Designing a minibinder against a dockerin domain-containing protein

The target is a dockerin domain-containing protein from a marine metagenome.

Target sequence: MRYLISITLILSSLFSQNEIEGRWHLVGYEDNVMYQFEDNYRYSIYSTDGNFGGLEDAGNSPNPYSIEENIITIDLFFGIIVSYQMNYRCEGQVVEFNIIEDGTTQEVLFREGYNYINNNCEEYGDLNDDGNINIFDVDMLVSYILDNSLYENGDFNQDGTLNVFDVIMLIDMIIN

Starting binder sequence: MKFTVEVEEDDDGNLTVRITPSDDDDDYRVLPAVVTRSGGKIHVFAFLYNEKTKRVLFLPAVLD

Here is the predicted structure of the unmutated complex.
Amino acid sequence: MRYLISITLILSSLFSQNEIEGRWHLVGYEDNVMYQFEDNYRYSIYSTDGNFGGLEDAGNSPNPYSIEENIITIDLFFGIIVSYQMNYRCEGQVVEFNIIEDGTTQEVLFREGYNYINNNCEEYGDLNDDGNINIFDVDMLVSYILDNSLYENGDFNQDGTLNVFDVIMLIDMIIN
Amino acid sequence: MKFTVEVEEDDDGNLTVRITPSDDDDDYRVLPAVVTRSGGKIHVFAFLYNEKTKRVLFLPAVLD
């Protein structure tokens, strides 16, 4: 047991890739640009219809990047080097690049294939944090409504209230 | 904020793009753009950098 745990931690550390590697949509431009981070280069892949190819469709000059702790530095060429603080959300499926000087968000990326709608993680609707969206979540939402309490993860239409529309939307998520 | 996007095609079929901010006090620097033809239209994918605010602006444009 202890030996297996030690090997797992060491292997995880040795094979820990930069969490940024892979393909990411740009929030606001999901149909036009995909960033692919690979081997210390950020590739910009463009699309006219939301269908993205591989690196063969990328621009000719991928941007070198490096990461130190939670800061990514990207060479935009022509004497321009930018650095952002990375903030991962949604269990690593979303990353924010924040301006270091004022903490405001420069851009938000989400994994290819991840359902990131209205700036909400895919697990929206798991009100009791048990990892499932089921009838118990509906019971909890009804309880919030009856108590006239606001719970942001239950406000699916983001109108600032919890009401029957939110219950209908949660039930729909359960039955698809 | 408004930007003017102009594309010229030379006799060899090369496309060049010119992006100009509408305001005279704009500190945006235009980074090299990708220009391509798709579906009978010209598509421009450009990035602009503001050295004062450290903001990067993505500018997609479609021209007939």

All structures and binding changes described here are computed predictions, not measurements.

What does V34D+L48I do to the starting binder? It is predicted to improve binding. On the binder's third strand, V34 only rests against target Y46, whereas D34 also hydrogen-bonds to that tyrosine and the target's N60 backbone, and touches its G59. A carboxylate plausibly suits these polar groups. Binder position 48 makes no lasting contact before or after, though its contribution cannot be separated out. This design becomes the parent sequence.

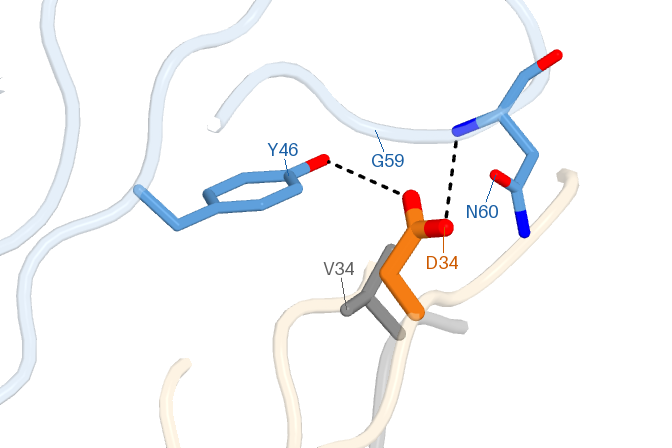
V34D beside target Y46, G59 and N60, with the old side chain gray, the new one orange and target residues blue. The close-ups each come from a single predicted structure, whose polar contacts are dashed; some don't hold up in repeat predictions, and the text doesn't count them.

How does L31Y+F58Y compare with that parent? Predicted affinity decreases sharply, and the model cannot place the binder reliably. In the parent, L31 lies against target L76, while F58, on the fifth strand, nestles among target Y29, N32, V33 and Y46. These sites may lack room for larger, hydroxyl-bearing side chains. Neither edit is kept.

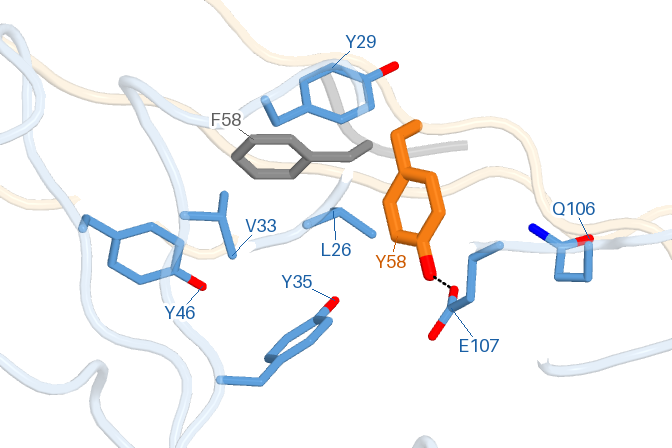
F58Y with target Y29, V33, Y46 and their neighbors.

What happens with R29Q+P32K, both on the third strand? The design outperforms its parent in silico. Q29 gives up arginine's hydrogen bond to the target's F78 backbone but lies against target F78 and I80. Where P32 touched target S61 and F78, K32 hydrogen-bonds to the target's S61 backbone and N63. Lysine offers a donor that proline lacks, which may outweigh the like charge of nearby target R42. Both edits join the parent sequence.

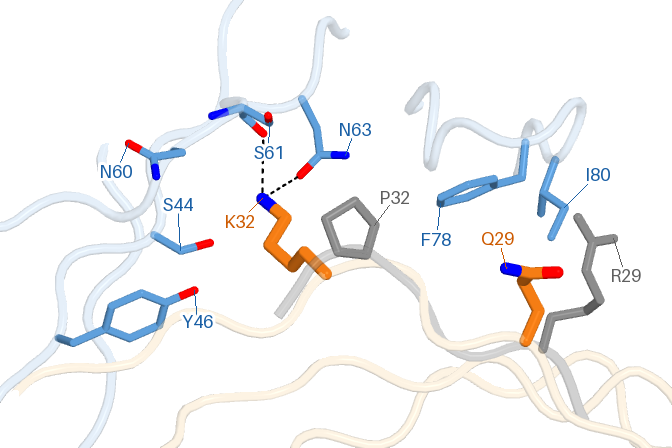
R29Q+P32K with target S61, N63, F78 and I80.

How does D34N+Y49F fare? It is predicted to impair binding greatly. Binder N34 still touches target Y46, but loses the hydrogen bonds to Y46 and N60 and the contact with G59. On the fourth strand, F49 keeps tyrosine's contact with target I80 and adds V82. The lost bonds suggest that an amide substitutes poorly for the carboxylate, although neither edit is tested alone. The parent stands.

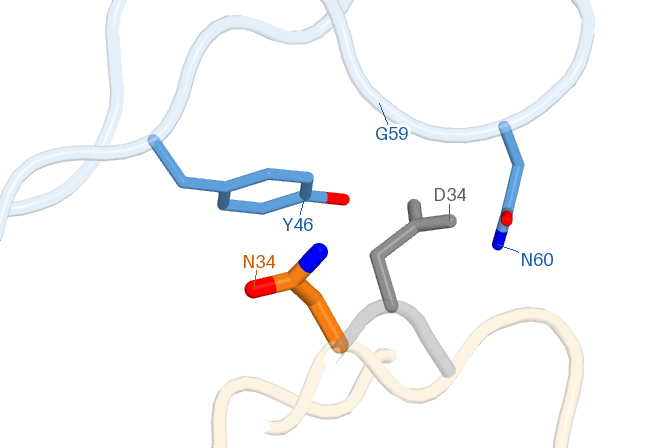
D34N with target Y46, G59 and N60.

What is the effect of Q29R+V56P? Predicted affinity is essentially unchanged. R29 retains target I80 but loses F78. On the fifth strand, P56 preserves valine's backbone hydrogen bond to target Q106 and reaches L76. Neighboring binder R55 trades its hydrogen bonds to target T104 and T105 for contact with Q106. Gains and losses may cancel, and the edits are not adopted.

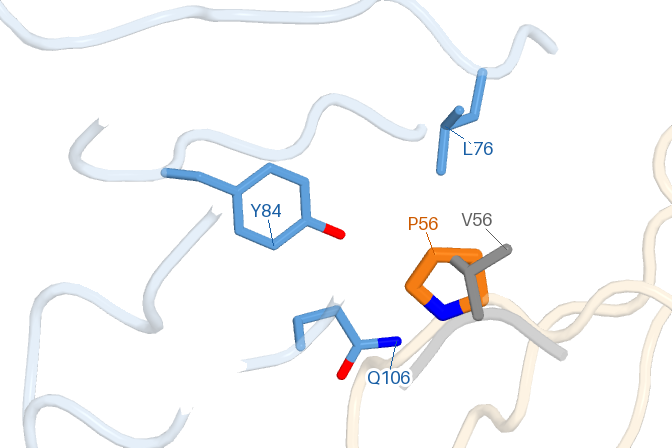
V56P with target L76, Y84 and Q106.

Where does T36V+S38D leave the binder? Predicted affinity increases. On the third strand, position 36 only grazes target T48 as either residue, and D38 touches and hydrogen-bonds to T48 just as serine did. The contacts therefore do not explain the gain, though a charged acceptor might make a stronger bond. Both edits are carried forward.

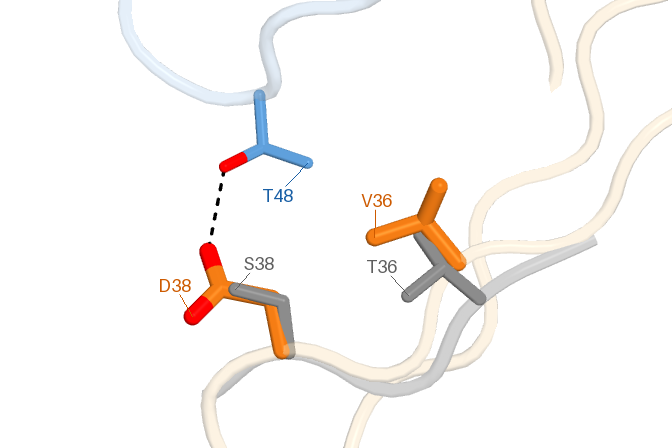
T36V+S38D with target T48.

What do the loop edits E51F+D64N do? The design performs about level with its parent in silico. Neither original residue holds a stable contact with the target. F51 now reaches target I80, while binder N64 remains unengaged. The added hydrophobic contact brings no evident benefit in this pairing, and the parent sequence is retained.

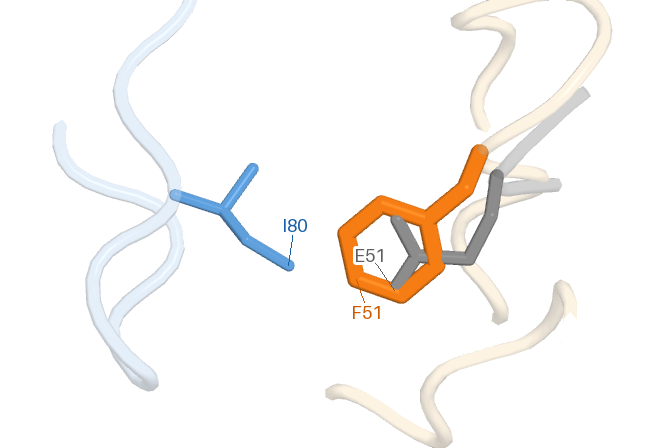
E51F with target I80.

How does F58Y+P60S, on the fifth strand, turn out? It underperforms severely in silico, with no dependable bound arrangement. The parent's F58 and P60 both sit against target Y29 and N32, and F58 also meets V33. Both designs containing Y58 lose a clear placement, which suggests that the hydroxyl is unwelcome, but losing proline's rigid ring could matter too. The edits are dropped.

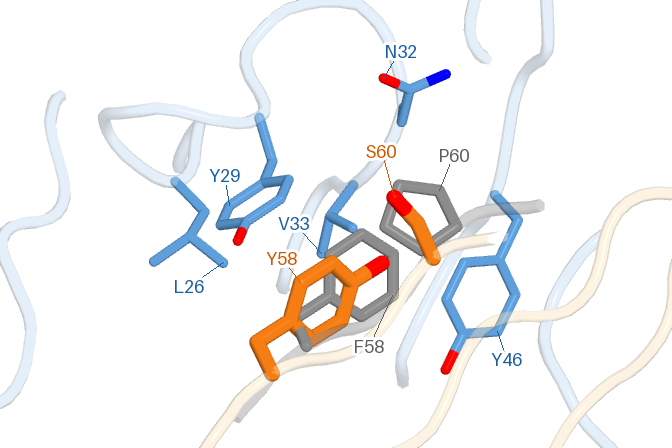
F58Y+P60S with target Y29, N32, V33 and Y46.

What follows from H43S+F45Y on the fourth strand? Predicted affinity falls steeply. H43 leaned on target T48, but the shorter serine finds no consistent partner, and binder D38 loses its hold on T48 as well. Y45 touches target Y46 as phenylalanine did. Histidine may thus help organize the patch around T48, though the new hydroxyl at 45 could share the blame. The parent is unchanged.

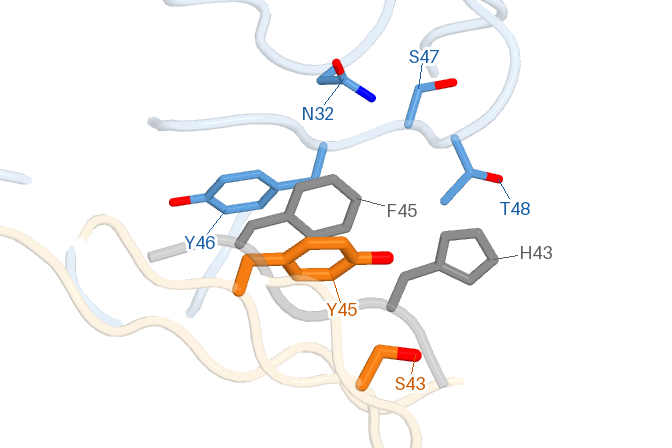
H43S+F45Y with target N32, Y46, S47 and T48.

How does the binder respond to F47K+F58L? The pair is predicted to impair binding substantially and is discarded. F47, on the fourth strand, lies across target Y35, S44 and Y46. K47 hydrogen-bonds to Y35 and S44, but leaves Y46 and brings positive charge near target R42. L58 keeps its contact and backbone bond with target Y29 while losing N32 and V33. New polar bonds apparently cannot replace the broad aromatic surfaces.

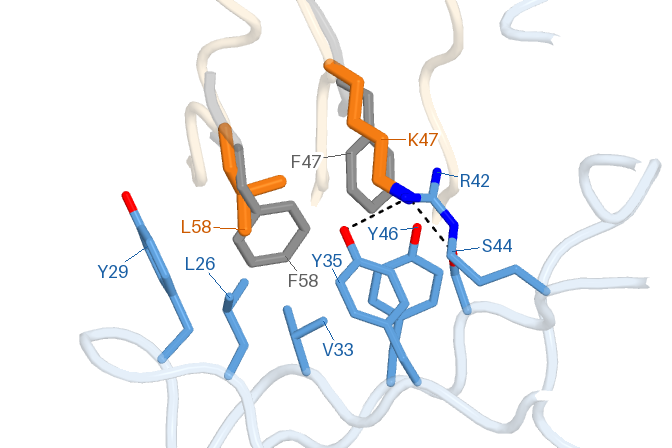
F47K+F58L with target Y29, V33, Y35, R42, S44 and Y46.

What comes of Q29R+D38Q? It underperforms by a wide margin in silico. The contacts offer no explanation: R29 still meets target F78 and I80, and Q38 still touches and hydrogen-bonds to target T48. Since Q29R was tolerated alongside V56P, losing aspartate's charge or compactness is a reasonable but unproven suspect. Neither edit is retained.

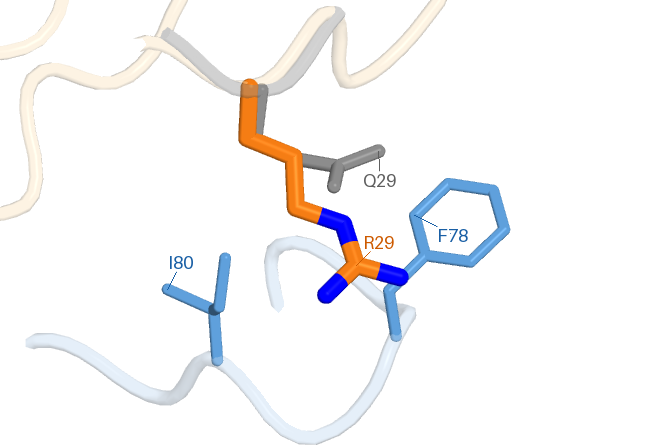
Q29R with target F78 and I80.

Which way does K32R+D34F move the prediction? Computed affinity decreases greatly, and the binder's position becomes uncertain. The parent's K32 hydrogen-bonds to target S61 and N63, and its D34 to target Y46. A phenyl ring cannot reproduce aspartate's bonding, and arginine's broader tip may fit poorly where lysine sat. The parent sequence stays.

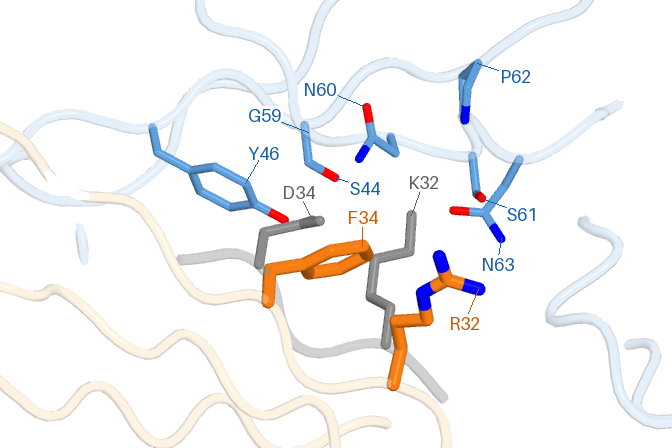
K32R+D34F overlaid on the parent's pose, with target Y46, G59, S61 and N63.

What is the result of Y49S+E51L? It is predicted to impair binding severely, leaving no trustworthy model of the complex. In the parent, Y49 covers target I80, while E51 has no regular partner. Serine is probably too small and polar to cover that isoleucine, although an effect of leucine in the loop cannot be excluded. Both edits are set aside.

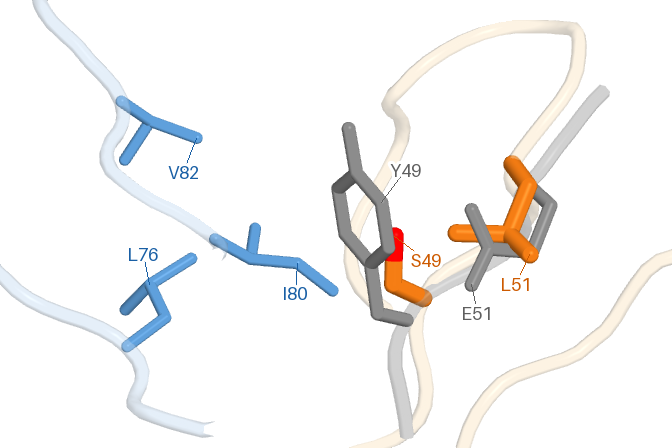
Y49S+E51L with target L76, I80 and V82.

How does D38S+V56L perform? Predicted affinity decreases. S38 maintains the hydrogen bond to target T48, and L56 keeps the backbone bond to target Q106 while adding contact with L76. Elsewhere, binder V36 settles against T48 and binder Q29 loses target I80. These shifts give no clear cause, but the result fits a preference for aspartate at 38. The parent is kept.

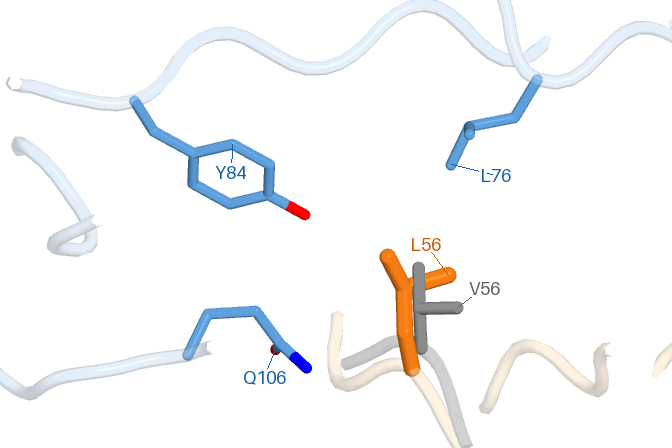
V56L with target L76, Y84 and Q106.

What does V56A+P60A do? It underperforms heavily in silico, and no convincing binding mode emerges. The parent's V56 bonds through its backbone to target Q106, and its P60 rests on target Y29 and N32. Alanine could make that backbone bond, so the cost may lie in losing valine's strand preference or proline's rigidity and surface. Neither edit goes forward.

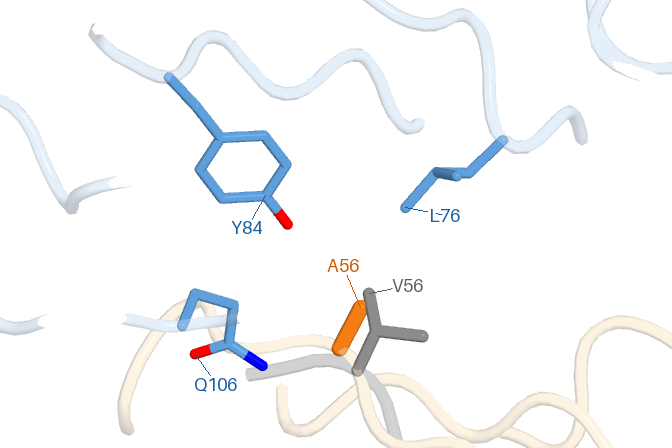
V56A with target L76, Y84 and Q106.

How does L31M+F47N compare with the parent? It is predicted to impair binding. M31 extends leucine's contact with target L76 to F78 and I80. N47, however, only brushes target Y35 and R42, where phenylalanine covered Y35, S44 and Y46. Losing the ring plausibly outweighs methionine's reach, and the edits are not kept.

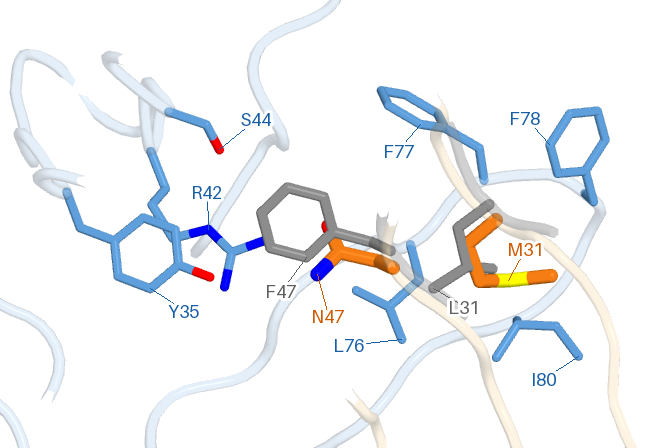
L31M+F47N with target Y35, R42, S44, L76, F78 and I80.

The best design overall carries R29Q+P32K+V34D+T36V+S38D+L48I. It far outperforms the starting binder in silico, and its interface is predicted with confidence.

Final binder sequence: MKFTVEVEEDDDGNLTVRITPSDDDDDYQVLKADVVRDGGKIHVFAFIYNEKTKRVLFLPAVLD

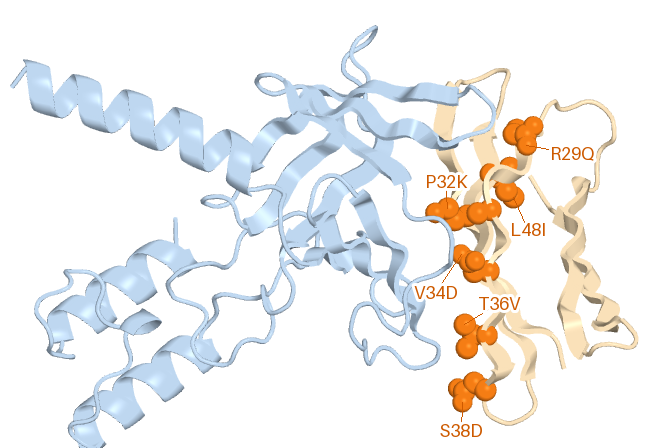
The final complex, with the target pale blue, the binder pale orange and side chains that differ from the start as orange spheres.

Against this target, the predictions favor an interface built on the binder's third, fourth and fifth strands, though paired edits make each residue's role an inference. The third strand does best with polar side chains: lysine at 32 for target S61 and N63, aspartate at 34 for target Y46, and aspartate at 38 for target T48, supported by binder H43. Binder Q29, L31 and Y49 cover the target's hydrophobic L76, F78 and I80.

On the other strands, the predictions favor rings: binder F45 and F47 around target Y46, and binder F58 and P60 against target Y29 and N32. Binder R55 and the V56 backbone add hydrogen bonds along target T104 to Q106. The predictions argue against replacing either aspartate, adding a hydroxyl at 58, or trading the rings at 43, 47, 49, 58 and 60 for smaller or open-chain side chains, even when new contacts appear in return.